# A nanobody against a plasmid maintenance system killer protein

The target is a plasmid maintenance system killer protein from Pseudomonadota.

Target sequence: MNIHKNARLTPLRREEMALADLFQTGKTGKIDAKMHKRILVRLDRLEVSEKPEDMNMPGFDFHSLKGFNPTRYTVHVNGPWRITFEFDGNDAAQVDFEQYH

Starting nanobody: EVQLVESGGGVVQPGGSLRLSCAASGFTFEYSALYWYRQAAGIERELIASIGSLGRTNYVDSVKGRFTISRDNSENTMYLQMNSLRAEDTGLYYCTAVDLLLLLLLTRRVQYWGQGTLVTVSS

Computed backbone of the complex, before any changes:
């Protein structure tokens, strides 16, 4: 019988805690409100995805990126901005928010 | 400090209803994906319902049409309305949250868990 405690699954390192706190207070400013919704739609989908192709949704411009091992995938957010990721089995991994030029 | 506190569990007859609540604090609730898991005695936890940060819902087949997940961002609270309860719904019900901003910022999936609320369906 497993009992779960109210705790994070992965302990954050000190630098990560400081950056997360800064972002959560809104001090970065680099992700405006309109981009928040588009990012969240894509991350919500990624959270329920079991394979990369589950991210192939209308408007996402899903595709693989050449030259990566393991394969990386991308979906479009807005302008030059994309969310990129890999899959480790059925779980998304190495999720990033990147600007392509 | 992150907290997820479930409430609303109890004893109910088959065919009855319960409404679970999950009060959240210590993280950005509106930027989180939220889940209900349940665990019956002697078996592993199972995901039963999810609600995205923008309100899109998903259910496993065994609860579709009977359970409704919802969220109220103004109250930092998630709910599970459980109707037409069956004996096999008996178990410990956990709310969880995945912080999507931390996922993006830290490239790490951080998931918070509550302590659980017990639901017993017995005739």
């Amino acid at each position: 019988m497993n009992i779960h405690k109210n705790a994070r699954l992965t302990p954050l390192r000190r630098e990560e805690m400081a950056l997360a706190d800064l972002f959560q207070t809104g001090k970065t400013g680099k992700i405006d409100a309109k981009m928040h919704k588009r990012i969240l739609v894509r991350l919500d989908r990624l959270e329920v995805s079991e394979k990369p192709e589950d991210m192939n949704m209308p408007g996402f411009d899903f595709h693989s990126l050449k030259g990566f091992n393991p394969t990386r995938y991308t979906v479009h957010v807005n302008g030059p901005w994309r969310i990129t990721f890999e899959f480790d089995g059925n779980d998304a991994a190495q999720v990033d928010f990147e600007q392509y030029h | 400090e992150v907290q997820l506190v479930e409430s609303g569990g109890g004893v109910v007859q088959p065919g009855g209803s319960l409404r679970l609540s999950c009060a959240a604090s210590g993280f950005t609730f509106e930027y989180s994906a939220l889940y209900w898991y349940r665990q019956a005695a002697g078996i592993e936890r199972e995901l039963i319902a999810s609600i995205g940060s923008l309100g899109r819902t998903n259910y496993v087949d065994s609860v579709k049409g009977r359970f409704t997940i919802s969220r109220d961002n103004s109250e930092n609270t998630m709910y599970l309305q459980m109707n037409s309860l069956r004996a096999e719904d008996t178990g410990l019900y956990y709310c969880t949250a995945v912080d999507l901003l931390l996922l993006l910022l830290l490239t790490r999936r951080v998931q918070y868990w509550g302590q659980g609320t017990l639901v017993t369906v017995s005739s």

Residues are numbered sequentially along each chain, without an antibody scheme. All structures and binding outcomes here are computed, and none is measured.

The nanobody lays a leucine-rich CDR3 across a largely helical surface, covering target F23, I39, L40, L43, V95 and F97. Polar contacts engage the target's acids: binder Y35 and R109 meet target E47, binder S53 and the L54 backbone meet target D44, and binder R108 meets target E16. Each round mutates the best design so far, called the template.

## Round 1: G52Q, D99Y

Bearing G52Q and D99Y, the binder is predicted to bind much less strongly. G52 in CDR2 grazes target D44, while D99 in CDR3 has no steady partner. Glutamine may crowd the space that glycine leaves, but the variant cannot be placed reliably, and neither mutation is isolated.

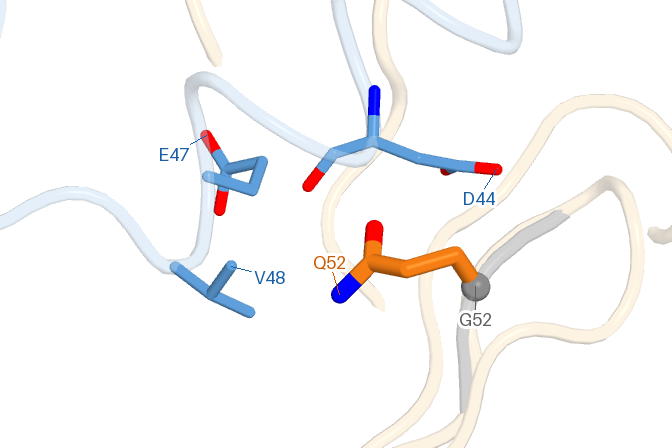
G52Q laid onto the template's pose near target D44, E47 and V48, with the old side chain gray, the new one orange and target residues blue. These views use one predicted model apiece and draw its polar contacts as dashes; the text goes by what most predictions agree on, which may be fewer bonds.

## Round 2: R56L, N58R, R109Y, V110N

For R56L, N58R, R109Y and V110N, the prediction is weaker binding. Binder R56 sits near the like-charged target R45, while N58 and V110 make only glancing contact. Losing the R109 salt bridge to target E47 may outweigh any relief of repulsion, though the new pose is uncertain.

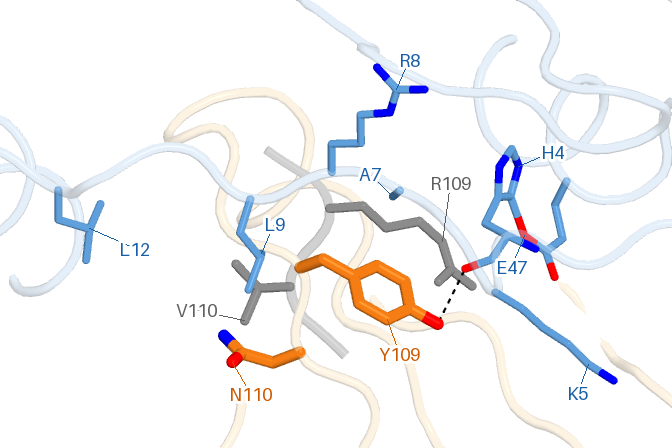
R109Y and V110N, with target residues including L9, L12 and E47.

## Round 3: D99S, Q111D

What D99S and Q111D do to predicted binding is reduce it. D99 has no lasting contact, and Q111 only brushes target A7. No dependable pose emerges, and the contacts leave the loss unexplained.

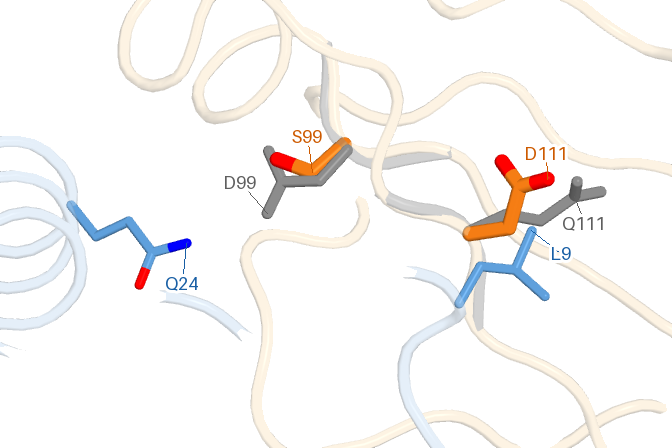
Q111D and D99S laid onto the template's pose, with target L9 and Q24.

## Round 4: V98E

Applied to this binder, V98E is predicted to be detrimental. V98 rests against target E47, so glutamate would probably bring two negative charges together. This is inferred from the template, since the variant's placement is unresolved.

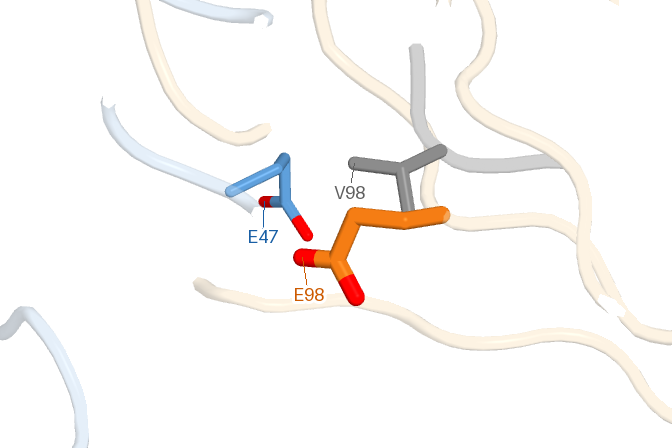
V98E with target E47.

## Round 5: L104D, L106Y, T107M, Y112E

After L104D, L106Y, T107M and Y112E, the modelled interface is plausibly far less stable. L104 nestles among target I39, L43 and F97, where burying aspartate should be costly. L106 and T107 also touch target E16 and Q94, respectively, and Y112 skims target A7. Without a reliable pose, L104D is only the leading suspect.

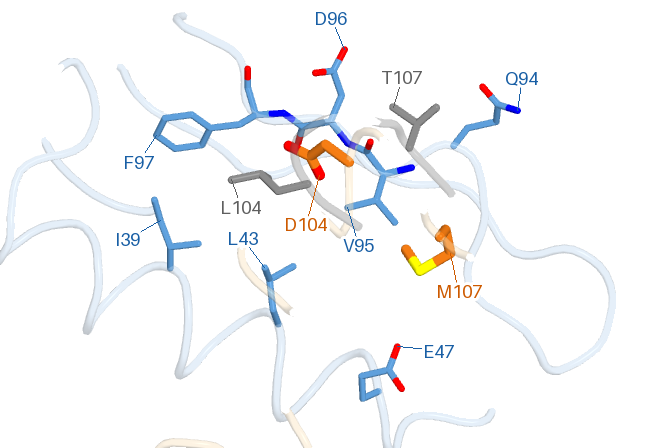
L104D and T107M laid onto the template's pose, with target I39, L43, Q94 and F97.

## Round 6: L102Q, L105F

With L102Q and L105F, the binder is predicted to bind more strongly, and it becomes the template. Where leucine meets target F23, the larger ring reaches target L19, F23 and I31, plausibly filling this hydrophobic patch better. Position 102 stays peripheral, moving from target L12 toward E16. The pose shifts, separating binder R56 from target R45 and breaking the hydrogen bond between binder Y31 and target H36.

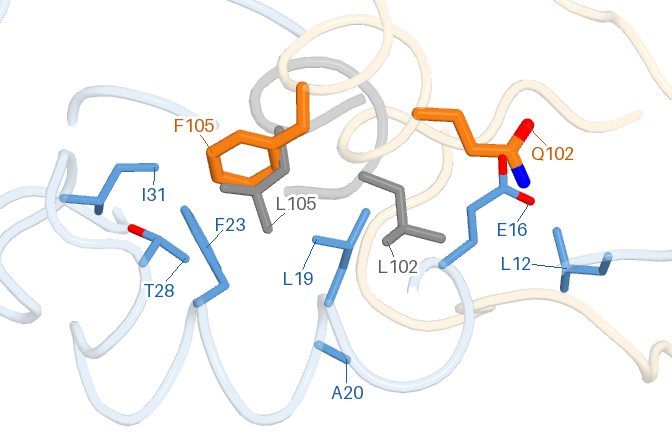
L105F and L102Q, with target L12, E16, L19, F23 and I31.

## Round 7: A33N, G52E

For A33N and G52E, the computed call is worse. N33 keeps alanine's contact with target E47 and adds hydrogen bonds to target D44 and E47, but E52 presses its negative charge against target D44. As the binder shifts, its S53 and L54 lose their backbone hydrogen bonds to that acid. Repulsion and crowding may outweigh the new bonds.

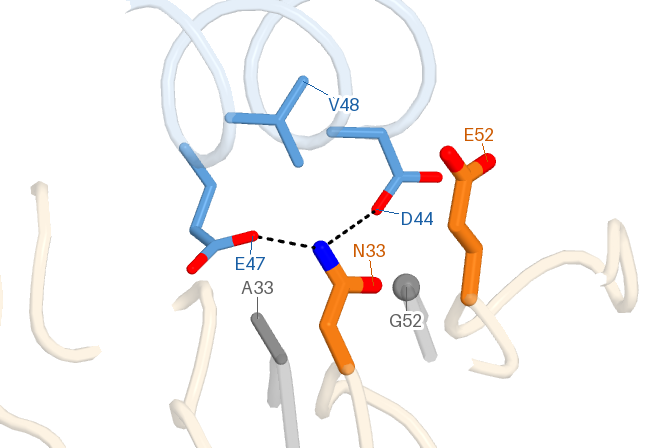
A33N and G52E, with target D44, E47 and V48.

## Round 8: F105L

What F105L does, relative to the template, is reduce predicted binding. The pose moves, and leucine meets target A20 in place of L19, F23 and I31. Because Q102 is retained, this reversal suggests that the ring drives the gain in round 6.

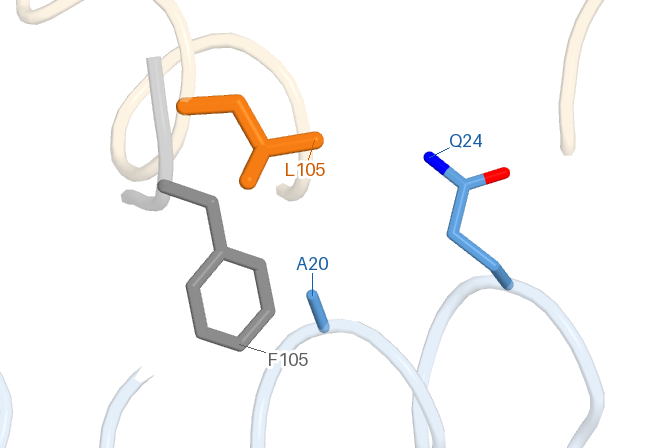
F105L, with the template laid onto the new pose near target A20 and Q24.

## Round 9: Y35K

Applied to the template, Y35K is predicted to be beneficial, and it is carried forward. This CDR1 tyrosine hydrogen-bonds to target E47, whereas lysine forms a salt bridge with the acid and a hydrogen bond to its backbone. The complementary charge plausibly more than repays binder L100's lost contact with the same residue.

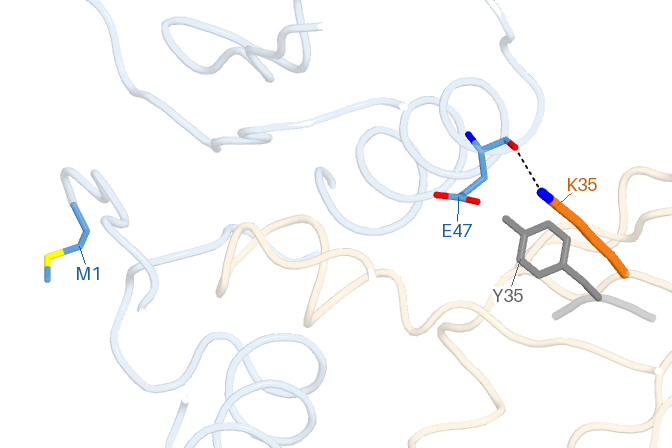
Y35K with target M1 and E47.

## Round 10: G52H, V98K, Q102Y, F105Y

After G52H, V98K, Q102Y and F105Y, the interface is expected to be far less stable. Every side chain grows: position 52 beside target D44, 98 against target E47, 102 against target E16, and 105 in the hydrophobic patch. Crowding is a reasonable guess, but there is no trustworthy pose to support it.

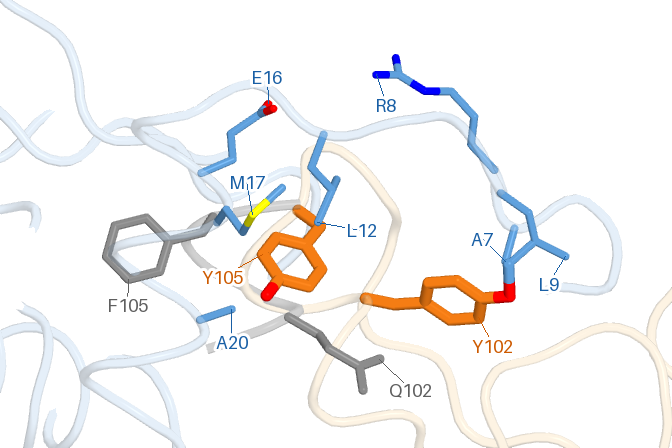
F105Y and Q102Y, with target residues including L12, E16 and A20.

## Round 11: Q102L, L103F

Bearing Q102L and L103F, the binder is predicted to bind much less strongly. Position 102 still touches target E16, and F103 extends beyond target V95 to L46 and A92. Elsewhere, binder K35 loses its bond to the target E47 backbone, A33 leaves target E47, and L101 leaves target L19. The ring may gain its contacts at these residues' expense.

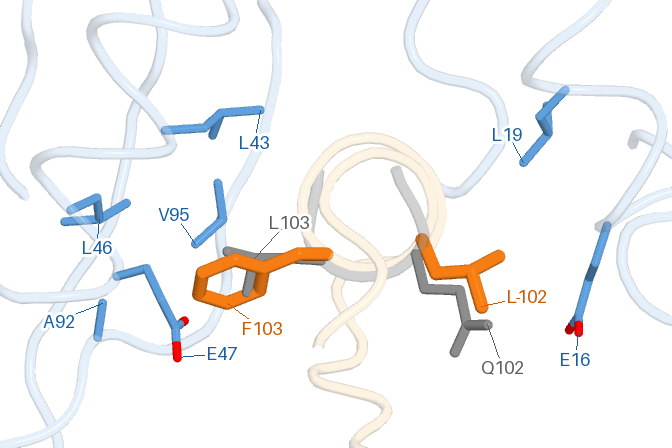
L103F and Q102L, with target E16, L46, A92 and V95.

## Round 12: Y31N, F105L

For Y31N and F105L, the predicted result is far worse. Y31 covers target F23, Q24 and L40, while the smaller asparagine scarcely reaches target H36 and L40. In a shifted pose, L105 leaves the ring's patch for target E16 and A20. The loss exceeds that in round 8, suggesting that Y31 matters too, although the templates differ.

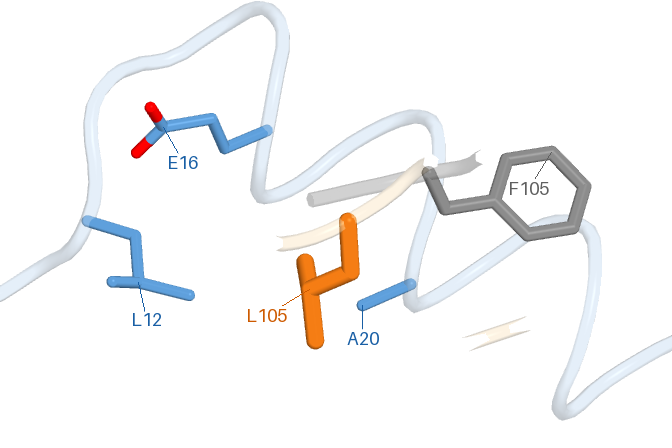
F105L, with the template laid onto the new pose near target L12, E16 and A20.

## Round 13: R109N

What R109N does to predicted binding is reduce it sharply. Arginine lies along target E47 and forms a salt bridge with it, whereas the short, neutral asparagine finds no steady partner. The pose shifts, and binder L104 also leaves target F97. The arginine therefore appears to anchor CDR3.

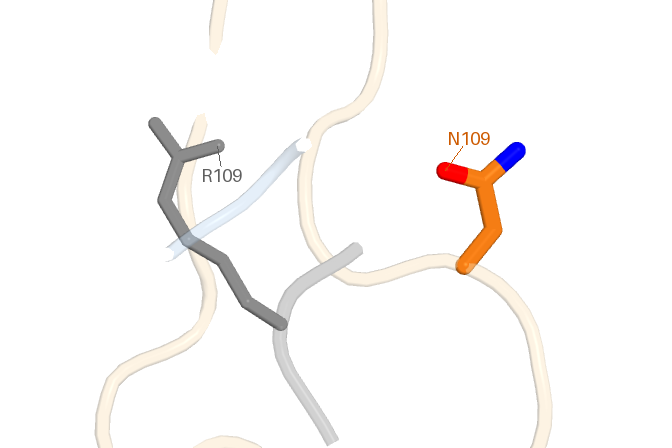
R109N, with the template laid onto the new pose and no target residue near enough to draw.

## Round 14: Q102L

Applied alone, Q102L is predicted to be neutral, and the template keeps glutamine. Either side chain rests on target E16. This points to L103F, alone or in combination with L102, as the source of the loss in round 11.

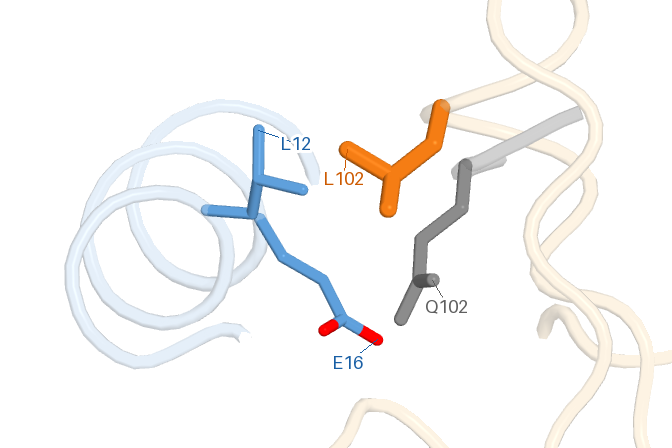
Q102L with target L12 and E16.

## Round 15: V98T, D99S, L103F, F105L

After V98T, D99S, L103F and F105L, the modelled interface is plausibly far more stable, and this variant becomes the template. Threonine keeps valine's contact with target E47 and adds a hydrogen bond. S99 bonds to target E16, which aspartate would tend to repel. F103 spans target L46, E47, A92 and V95, while L105 settles on target L12, E15, E16 and L19.

The shifted pose lets binder T28 hydrogen-bond to target R13 and E16, although binder L54 loses its backbone bond to target D44. Since L103F and F105L both feature in earlier losses, their value probably depends on this rearrangement. No single mutation can take the credit.

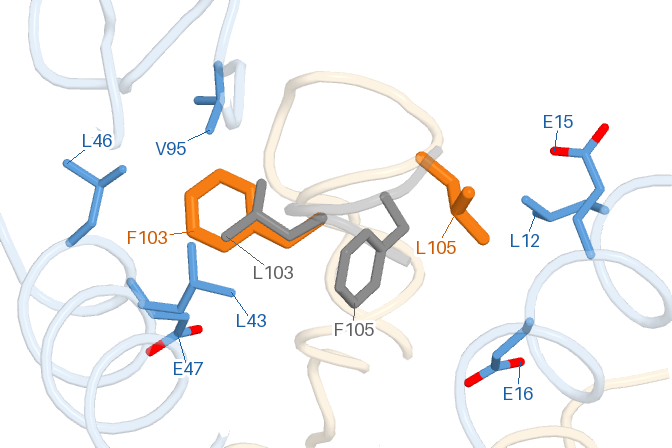
F105L and L103F, with target L12, E15, E16, L46, E47 and V95.

## Round 16: Q102V, F103Y

Carrying Q102V and F103Y, the binder is predicted to bind much less strongly. Q102 now hydrogen-bonds to target E16, which valine's side chain cannot do. Y103 gains a hydrogen bond to target E47 but trades target A92 for L43. Either the lost bond or a hydroxyl in a largely nonpolar site could be responsible.

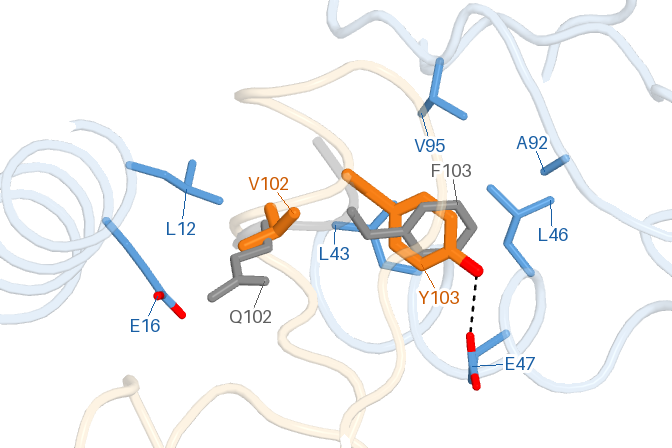
F103Y and Q102V, with target E16, L43, E47 and A92.

## Round 17: G52S, S53M, Q102P, T107G

For G52S, S53M, Q102P and T107G, the computed call is far worse. S52 gains a hydrogen bond to target D44 as M53 gives one up. P102 leaves target L12 and E16 for F23, and G107 loses threonine's packing and backbone bonds with target Q94 and V95. Rigid proline and flexible glycine may reshape CDR3, consistent with the altered pose.

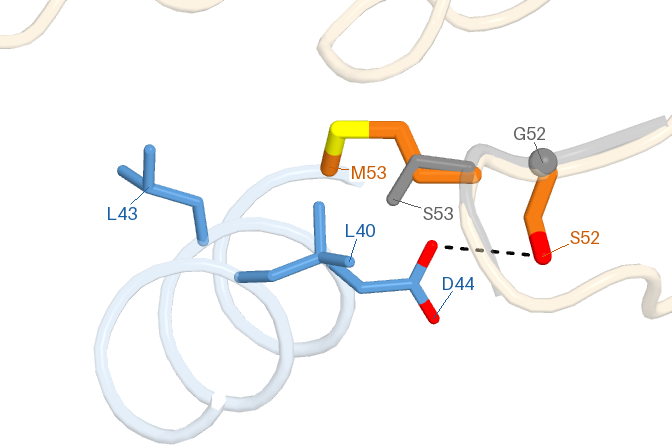
S53M and G52S, with the template laid onto the new pose near target L40, L43 and D44.

## The final design

The round 15 variant is the best overall and is predicted to bind far better than the start. It carries Y35K, V98T, D99S, L102Q and L103F, with position 105 back at leucine.

Final nanobody: EVQLVESGGGVVQPGGSLRLSCAASGFTFEYSALKWYRQAAGIERELIASIGSLGRTNYVDSVKGRFTISRDNSENTMYLQMNSLRAEDTGLYYCTATSLLQFLLLTRRVQYWGQGTLVTVSS

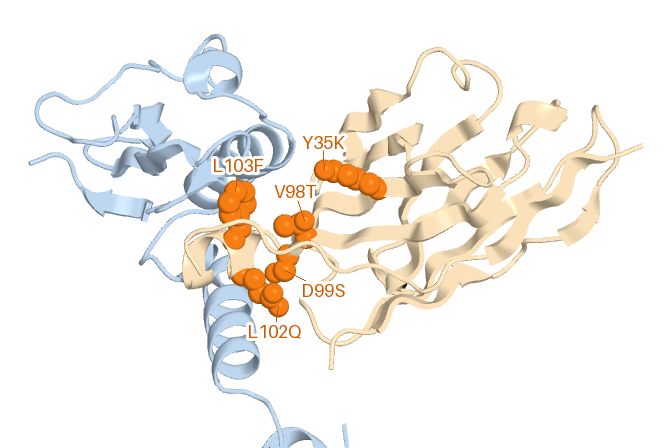
The final complex, with the target pale blue, the binder pale orange and side chains that differ from the start as orange spheres.

## What this target wants

The predictions favor positive charges and hydrogen-bond donors facing the target's acids. Binder K35 and R109 pair with target E47, each supported by a single mutation, and T98 adds a hydroxyl. Binder S53 serves target D44, while binder T28, S99 and Q102 serve target E16.

They also favor hydrophobic cover: aromatic Y31 over target F23 and L40, and leucines at binder positions 54, 100, 101 and 104 along the helices. Binder positions 103 and 105 suit nonpolar side chains whose best size depends on the pose.

The predictions disfavor shortening R109 to asparagine or placing an acid at binder position 98. Combined mutations also caution against acids at 52 and 104, added bulk at G52, and proline at 102 with glycine at 107.